# Fitting an antibody to an ArsR family regulator

The surface this binder covers spans helices, strands and connecting loops, with a mix of aromatic, polar and charged side chains. It belongs to an ArsR family helix-turn-helix transcriptional regulator from Halobacteria, and the sequence shown may be a single domain of that protein.

Target sequence: MMSLIGDTKLNILLRLREEPTHGYELAQELNISSGYVYQHLDELQEEGMIAVEESESEGRQRTFYRLTENGEMLLEALGE

The binder is an antibody Fv, made of heavy chain (HC) and light chain (LC) variable domains.

Starting design: VH: QITLKESGPTLVKPTQTLTLTCTFSGFSLDTPFVGVSWIRQPPGKALEWLALIRYNGSDDNNPSLKSRLTVTKDTSKNQVVLTMTNMDPVDTATYYCARLEGENTFDYWGQGTLVTVSS VL: DIQMTQSPSSLSTSVGDRVTITCRASQGIFKTLAWYQQKPGKAPKLLIYEASHLESGVASRFSGSGSGTDFTFTISSLQPEDVATYFCQQAFDPPSTFGQGTKLEIK

Folding the sequences together gives this model.
């Protein structure tokens, strides 16, 4: 089965399965523009596959993304 | 405290190459997701983003100037260097270096250096 | 390139007044927008990031809102030290681009 959700979204979910991280790290690791990353993150959040959390580091709020239980179930359903 | 300072020539002749150095303190360019960017402002005009170099060595240049710009870093010296070739009077501007962390938002800026390009 | 259009280009108002400046992006940028203050002869100072988050050390009278293409910057009660030019900036995609600025003066 080829990616039903698109390769970029699949790679985002797979990376977040390893650990929560920032959108910037996703953009760099996946070698795509920041705009594309945030577009996909917004869509995945709307679908309930990831959750957004804010934390403070060095005096600034930073956005972390993490895989939800639904996101894990989706990966398992895709054979991942 | 985080500081950045631009240094280099203030007067350049047309066709010459401009080399500016940003020396910073209070942070390391080895820190994940940190970067240093060059931004210029012609007198009385809007800011124009020029270039960015990140902690991992990746860089981006403004496409409208891409063939003229080179950005490099020396993490051990806390320096970032901008090289801009074939200077022209329209390149007269105040040149800033600025830190970004995470998003492409610039939280700390140098004081800027005015570079005048004229015969 | 993503164009950022600010309105108004200049504004003159009284101490204590509410100030509103708008910024429009030529395409959707979600909330990847920042606001800067620049006083004459000085570098820009970051006030707001991610459209609405106040940078540490910035006075609470400054605020921002918006998402997508339309963004608003507000000073709830203008103070004399707020005389400056204000710029929006998109942080969505390179090249990062700035609005042309709004010059704020006190009459």
């Amino acid at each position: 089965m080829m990616s039903l959700i698109g390769d970029t979204k699949l790679n985002i979910l797979l990376r977040l399965r390893e650990e929560p991280t920032h959108g910037y790290e996703l953009a760099q690791e996946l070698n795509i523009s920041s705009g594309y990353v945030y577009q996909h993150l917004d869509e995945l959040q709307e679908e309930g596959m990831i959750a957004v959390e804010e934390s403070e580091s060095e005096g600034r709020q930073r956005t972390f993304y993490r895989l939800t239980e639904n996101g894990e179930m989706l990966l398992e359903a895709l054979g991942e | 405290q985080i500081t950045l300072k631009e240094s280099g020539p203030t007067l350049v002749k047309p066709t010459q190459t401009l080399t500016l150095t940003c020396t910073f303190s209070g942070f390391s360019l080895d820190t994940p997701f940190v970067g240093v960017s060059w931004i210029r402002q012609p007198p009385g005009k809007a800011l124009e983003w020029l270039a960015l170099i990140r902690y991992n060595g990746s860089d981006d240049n403004n496409p409208s100037l891409k063939s003229r710009l080179t950005v490099t870093k020396d993490t051990s010296k806390n320096q970032v260097v901008l090289t801009m070739t074939n200077m022209d009077p329209v390149d007269t501007a105040t040149y800033y270096c600025a830190r970004l962390e995470g998003e492409n938002t610039f939280d700390y800026w140098g004081q800027g250096t005015l570079v005048t390009v004229s015969s | 390139d993503i164009q950022m259009t600010q309105s108004p280009s200049s504004l003159s108002t009284s101490v204590g007044d509410r100030v509103t400046i708008t910024c429009r992006a030529s395409q959707g940028i979600f909330k990847t927008l920042a606001w800067y203050q620049q006083k004459p002869g000085k570098a820009p100072k970051l006030l707001i990031y991610e459209a609405s988050h106040l940078e540490s050390g910035v006075a609470s009278r400054f605020s921002g809102s918006g998402s997508g293409t339309d963004f608003t910057f507000t000073i709830s009660s203008l103070q004399p030290e707020d005389v400056a030019t204000y710029f929006c900036q998109q942080a969505f995609d390179p090249p990062s681009t700035f609005g042309q600025g709004t010059k704020l003066e006190i009459k």

Numbering is sequential along each chain. Binder residues always carry HC or LC, and all others belong to the target. Each trial makes a mutation in the incumbent, the best design so far. All structures and outcomes here are computed predictions, and none has been confirmed by experiment.

## The CDR-L2 and CDR-H2 loops

Q: Trial 1 makes LC E50N in CDR-L2. The starting design has no reliable pose, so the partners of LC Glu50 are unknown. What does a shorter, neutral side chain do?

A: It scores below the starting design, which remains the incumbent. The mutant cannot be placed reliably either, so contacts offer no explanation.

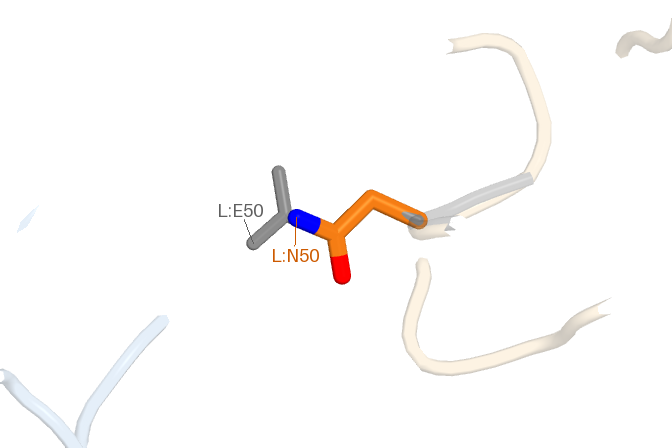
LC E50N, with the old binder laid onto the new pose, the old side chain gray and the new one orange; target residues, blue in close-ups, are too distant to be drawn. The close-ups each come from a single predicted structure, whose polar contacts are dashed; the text goes by what most predictions agree on, which may be fewer bonds.

Q: Trial 2 makes LC E55Y, replacing another CDR-L2 glutamate whose contacts cannot be assigned. How does an aromatic ring fare?

A: The predicted effect is negative, and LC Glu55 stays. The binding geometry is still uncertain, leaving the cause open.

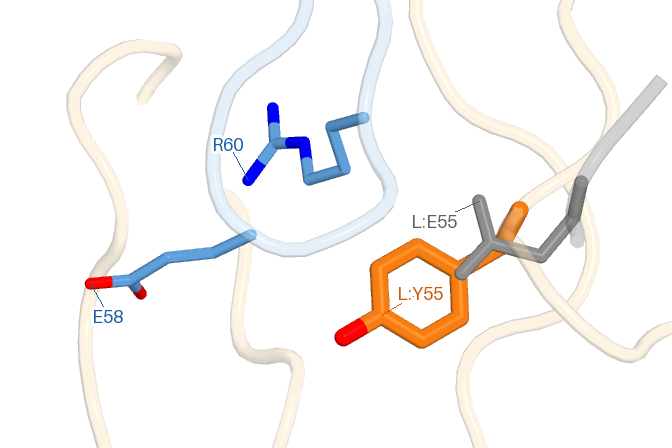
LC E55Y with target Glu58 and Arg60.

Q: Trial 3 makes HC N56T in CDR-H2, where the asparagine likewise has no known partner. What follows from exchanging an amide for a branched side chain with a hydroxyl?

A: The mutant is predicted to bind worse and is set aside. Without a trustworthy pose, no structural reason can be given.

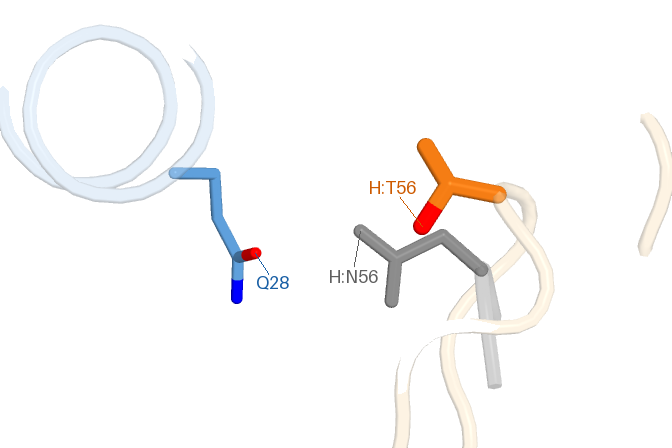
HC N56T with target Gln28.

Q: Trial 4 makes LC H53Y in CDR-L2. What the histidine touches is unresolved. What happens with a larger ring that ends in a hydroxyl?

A: This design is predicted to bind better and becomes the incumbent, now with a well-defined pose. LC Tyr53 lies against target Glu54, Gln61 and Arg62 and hydrogen bonds to Glu54 and Thr63. Tyrosine probably suits these strands because its ring can cover long side chains while its hydroxyl reaches polar partners.

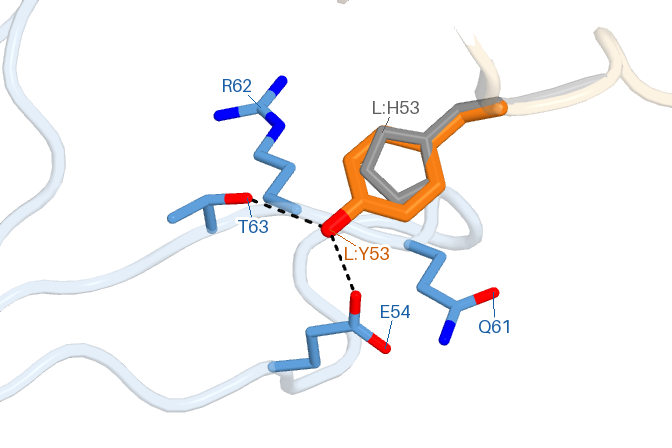
LC H53Y, with the old binder laid onto the new pose, beside target Glu54, Gln61, Arg62 and Thr63.

## Around target Arg60, Arg62 and Ser34

Q: Trial 5 makes HC E103V in CDR-H3. The glutamate forms salt bridges with target Arg60 and Arg62. How does a small hydrophobic residue compare?

A: The predicted effect is about neutral, and the incumbent stays. HC Val103 rests against target His22, Tyr24 and Arg62, while LC Glu50 gains a hydrogen bond to His22. HC Phe33 and LC Phe30 lose some packing. The new contacts may roughly repay the lost ones.

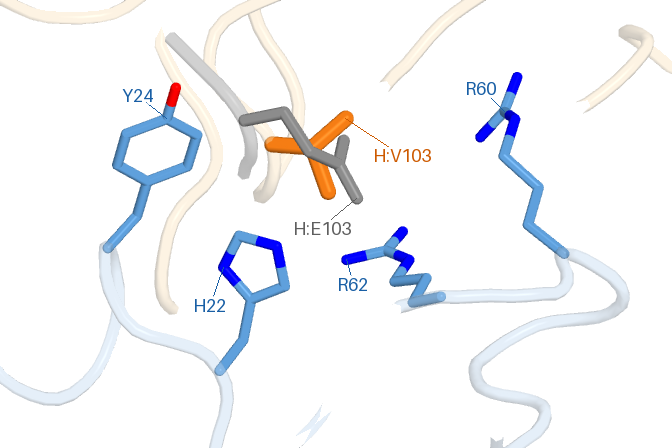
HC E103V among target His22, Tyr24, Arg60 and Arg62.

Q: Trial 6 makes LC F92L in CDR-L3. The phenylalanine sits against target Gly35, and their backbones share a hydrogen bond. What does a smaller, aliphatic side chain do?

A: The mutant is expected to be a far stronger binder and takes over as incumbent. LC Leu92 contacts target Ser34 and Gly35, and its backbone now bonds to Ser34. Leucine may fit this helical surface more closely and let the whole Fv settle. Consistent with that, LC Glu50 gains a bond to the Thr63 backbone and HC Glu101 meets Glu58, although HC Glu103 loses its bridge to Arg60.

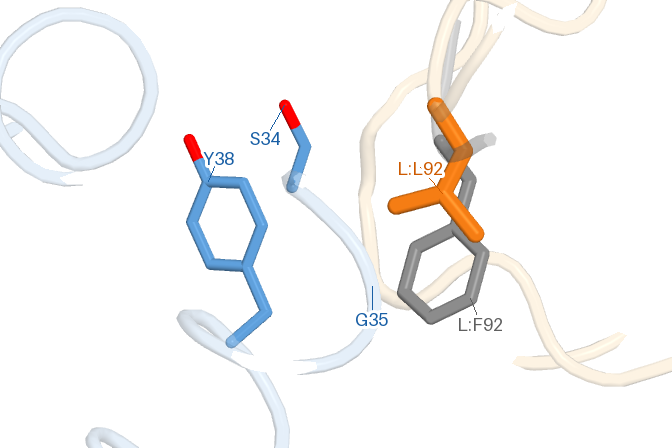
LC F92L beside target Ser34, Gly35 and Tyr38.

Q: Trial 7 makes HC T105E in CDR-H3, where the threonine has no lasting contact with the target. What comes of adding an acid near the target's arginines?

A: The design scores below the incumbent. HC Glu105 forms salt bridges with target Arg60 and Arg62, but HC Glu103 loses Arg62 and HC Asn104 leaves Tyr24. The added acid may simply compete for partners in an already acidic loop.

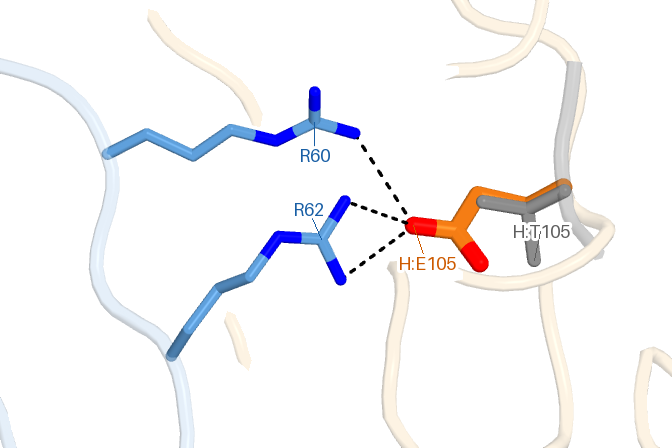
HC T105E with target Arg60 and Arg62.

Q: Trial 8 makes HC E101V in CDR-H3. The glutamate pairs with target Arg60 and Arg62, bonds to Arg62 through its backbone, and lies against the like-charged Glu58. How does valine change that balance?

A: The mutant is predicted to bind more weakly. HC Val101 only grazes Arg60, and HC Asp107 loses its salt bridge to that arginine, though HC Glu103 gains one. Losing the polar network probably costs more than any relief from repulsion returns.

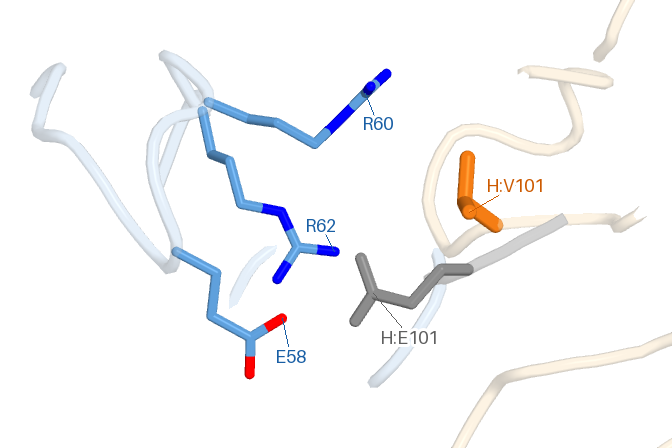
HC E101V near target Glu58, Arg60 and Arg62.

Q: Trial 9 makes LC D93E in CDR-L3. The aspartate nestles against target Ser33 and Ser34 and hydrogen bonds to the backbone of Ser34 and Gly35. What does an extra methylene do?

A: Its predicted effect is negative. LC Glu93 keeps only the bond to Gly35. Since the charge is unchanged, the likely problem is that the longer side chain carries its carboxylate too far.

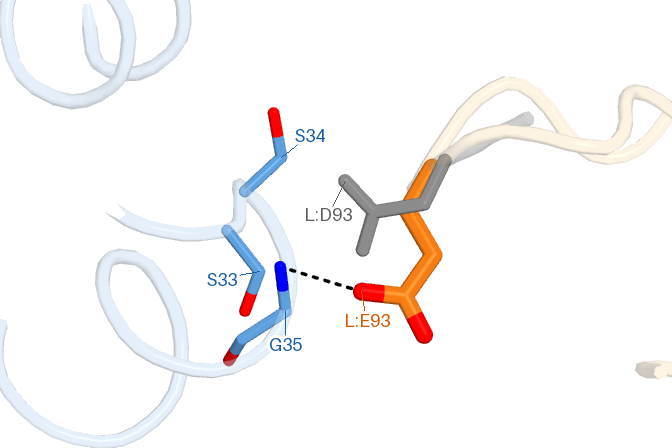
LC D93E beside target Ser33, Ser34 and Gly35.

Q: Trial 10 makes LC D93G, removing the side chain that engages target Ser33, Ser34 and Gly35. How does the more flexible loop fare?

A: It scores below the incumbent. LC Gly93 makes no persistent contact, and HC Glu101 loses its backbone bond to Arg62. Glycine has no side chain to accept hydrogen bonds from the target backbone, which plausibly loosens this anchor.

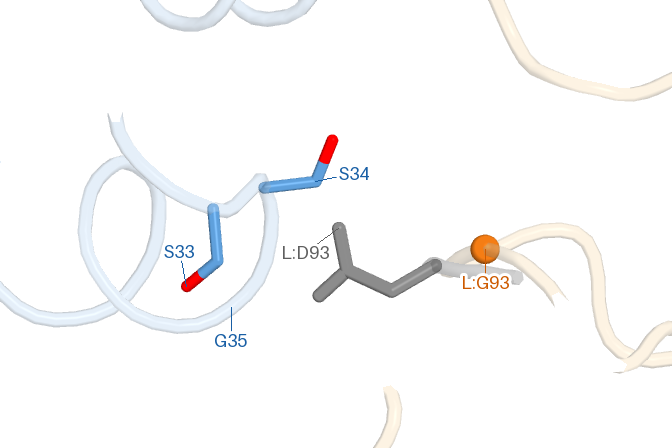
LC D93G with target Ser33, Ser34 and Gly35.

## CDR-H3 beside target Tyr24

Q: Trial 11 makes HC E103I. In this incumbent, the glutamate leans on target Tyr24 and forms a salt bridge with Arg62. What does isoleucine do here?

A: The mutant is predicted to bind far worse. HC Ile103 still touches Tyr24, but the salt bridge is gone. HC Asn104 also leaves Tyr24, and HC Glu101 loses its Glu58 packing and its backbone bond to Arg62. Given that the smaller valine is tolerated in an earlier incumbent, crowding seems a likelier cause than lost charge alone.

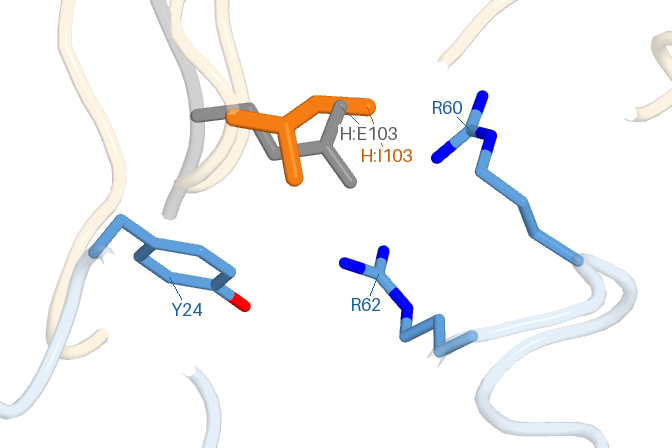
HC E103I near target Tyr24, Arg60 and Arg62.

Q: Trial 12 makes HC N104Y. The asparagine rests against target Tyr24. What happens when a ring takes its place?

A: The result is expected to be a weaker binder. HC Tyr104 finds no stable partner, while HC Phe33 and HC Arg54 take up contact with Tyr24. HC Glu103 loses Arg62, and LC Leu92 loses its bond to Ser34, suggesting that the bulky ring shifts the interface.

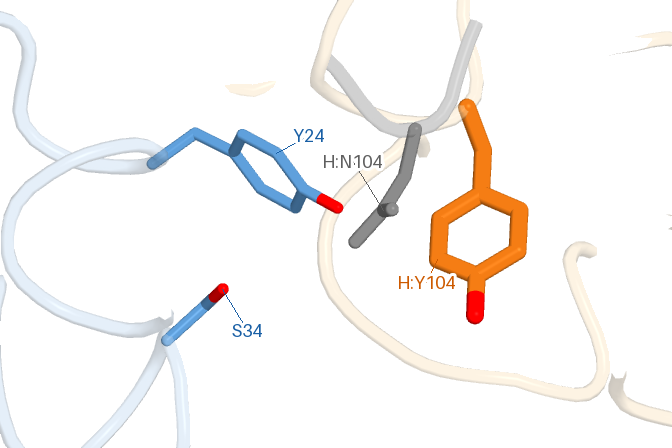
HC N104Y with target Tyr24 and Ser34.

Q: Trial 13 makes HC E103G, removing the side chain that touches target Tyr24 and pairs with Arg62. How does glycine compare?

A: This design is predicted to bind more tightly and becomes the incumbent. HC Gly103 only brushes Tyr24, and HC Asn104 loses contact with it. LC Glu50 gains packing against His22 but gives up a bond to the Thr63 side chain. These contacts do not readily explain the gain. Glycine may relieve crowding or backbone strain, which would fit the neutral result for valine and the much poorer one for isoleucine.

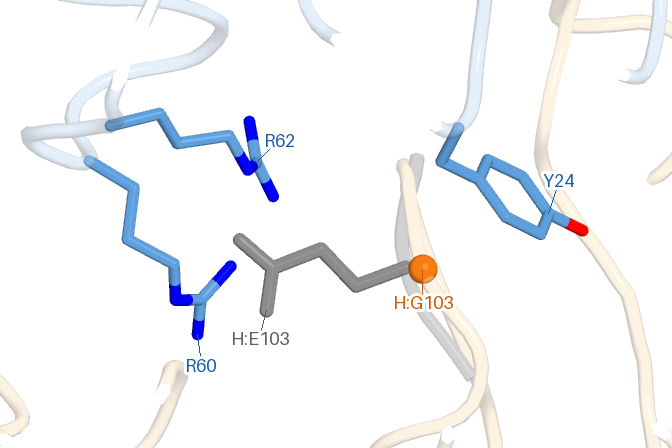
HC E103G near target Tyr24, Arg60 and Arg62.

## The target's Gly35 helix and Glu58 loop

Q: Trial 14 makes LC D93Q. The aspartate still touches target Ser33 and Ser34 and bonds to the backbone of Ser34 and Gly35. What does a longer, neutral amide do?

A: The predicted effect is strongly negative. LC Gln93 hardly reaches Gly35, and HC Glu101 loses its Glu58 packing and its backbone bond to Arg62. Changing both length and charge probably spoils the fit to the target's backbone NH groups.

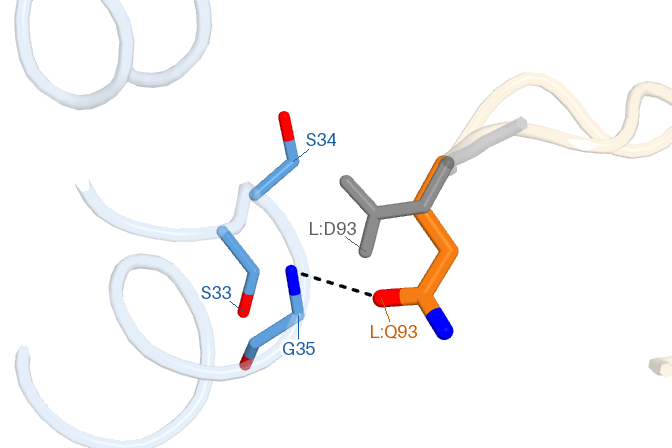
LC D93Q beside target Ser33, Ser34 and Gly35.

Q: Trial 15 makes HC E101Q. The glutamate bridges to target Arg60 and Arg62 while lying against Glu58. What happens when its shape stays and its charge goes?

A: The mutant scores about level with the incumbent, which is kept. HC Gln101 loses the salt bridges but hydrogen bonds to Glu58, and HC Asn104 returns to Tyr24. Turning a repulsive neighbour into a partner may offset the loss, a trade that valine cannot make.

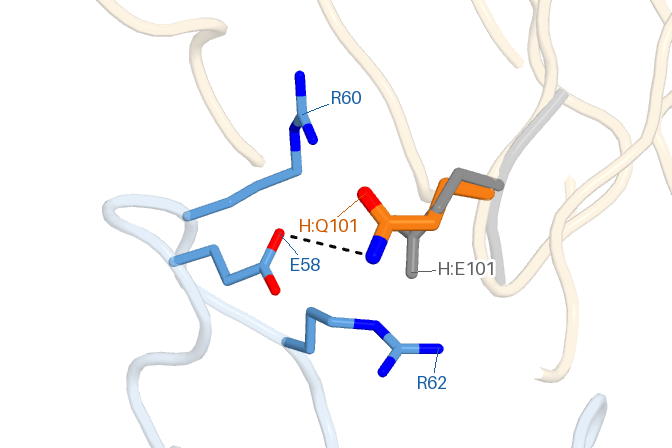
HC E101Q with target Glu58, Arg60 and Arg62.

Q: Trial 16 makes LC D93W. How does a broad aromatic surface compare with the aspartate's contacts to target Ser33, Ser34 and Gly35?

A: The tryptophan variant is predicted to bind worse. LC Trp93 lies against Gly35, Tyr36 and Gln39 but lacks the aspartate's hydrogen bonds. The new packing apparently falls short of replacing them, even though LC Leu92 gains a backbone bond to Gly35.

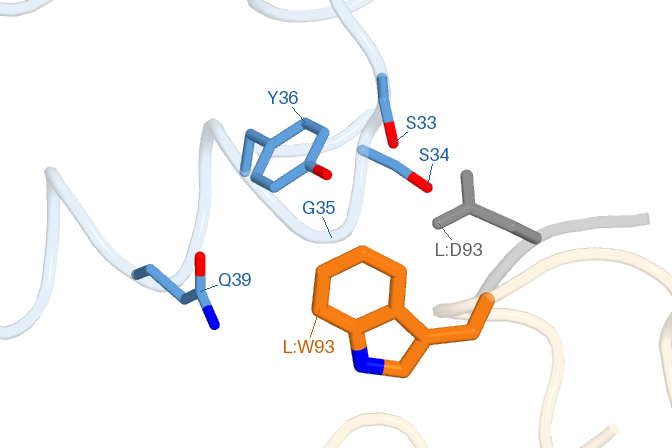
LC D93W among target Ser33, Ser34, Gly35, Tyr36 and Gln39.

Q: Trial 17 makes LC T32M in CDR-L1, where the threonine touches target Tyr38. What does a longer, flexible hydrophobic side chain do?

A: Predicted binding is essentially unchanged, so the incumbent stays. LC Met32 touches the same tyrosine. Elsewhere, HC Phe33 and LC Phe30 gain packing while LC Glu50 loses its bond to the Thr63 backbone, and these changes may cancel.

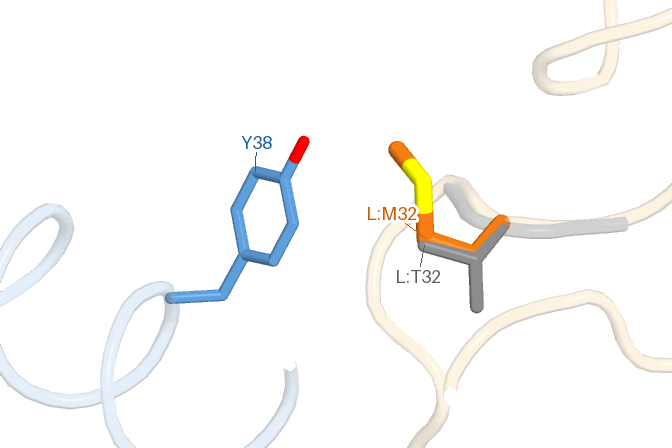
LC T32M beside target Tyr38.

Q: Trial 18 makes LC D93E again, now with HC Gly103 present. The aspartate has the same contacts to target Ser33, Ser34 and Gly35. How does glutamate fare in this setting?

A: Once more it scores below the incumbent. LC Glu93 retains only the bond to the Gly35 backbone, and LC Tyr53 trades its bond to the Thr63 backbone for one to Glu54. The repeated result suggests a local preference for the shorter acid.

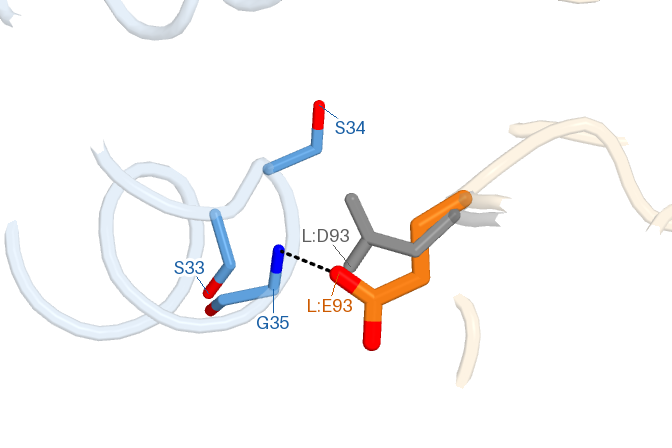
LC D93E with target Ser33, Ser34 and Gly35.

## The whole interface

The best design overall comes from trial 13 and carries LC H53Y, LC F92L and HC E103G. It is predicted to bind far better than the starting design, and its interface is modelled with confidence.

Final design: VH: QITLKESGPTLVKPTQTLTLTCTFSGFSLDTPFVGVSWIRQPPGKALEWLALIRYNGSDDNNPSLKSRLTVTKDTSKNQVVLTMTNMDPVDTATYYCARLEGGNTFDYWGQGTLVTVSS VL: DIQMTQSPSSLSTSVGDRVTITCRASQGIFKTLAWYQQKPGKAPKLLIYEASYLESGVASRFSGSGSGTDFTFTISSLQPEDVATYFCQQALDPPSTFGQGTKLEIK

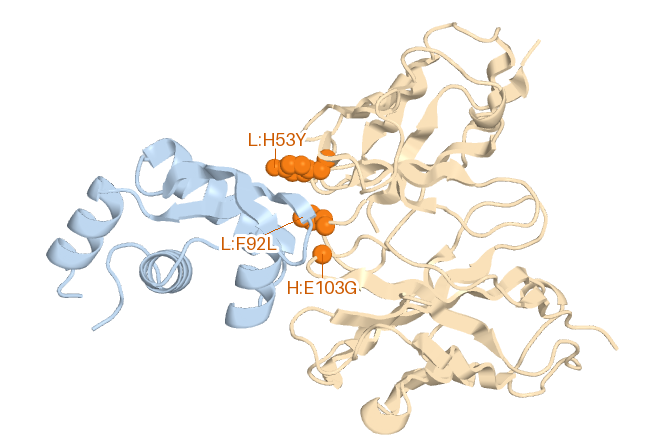
The whole final complex, with the target pale blue, the binder pale orange and the side chains that differ from the start as orange spheres.

At target Ser33, Ser34 and Gly35, the predictions favor leucine over phenylalanine at LC 92, next to a short acid at LC 93 that bonds to the target backbone. Glutamate, glutamine, glycine and tryptophan all score below aspartate there. Further along the helix, LC Phe30 covers Tyr38, Gln39 and Asp42, and LC 32 accepts threonine or methionine against Tyr38. HC Phe33 covers Glu25, Gln28 and Glu29, although neither of these phenylalanines is tested by mutation.

On the target's strands, the predictions favor tyrosine at LC 53, which combines packing with hydrogen bonds. It is supported by LC Tyr49 against Arg60 and Gln61, and by LC Glu50 bonding to His22 and Thr63. LC Glu55 and HC Asp107 pair with Arg60. HC 101 appears to need a long polar side chain, with glutamate and glutamine serving about equally.

Beside target Tyr24, the favored CDR-H3 is compact, with glycine at HC 103. The predictions argue against isoleucine at that position, tyrosine at HC 104, valine at HC 101 and an extra acid at HC 105, even though that acid forms salt bridges of its own.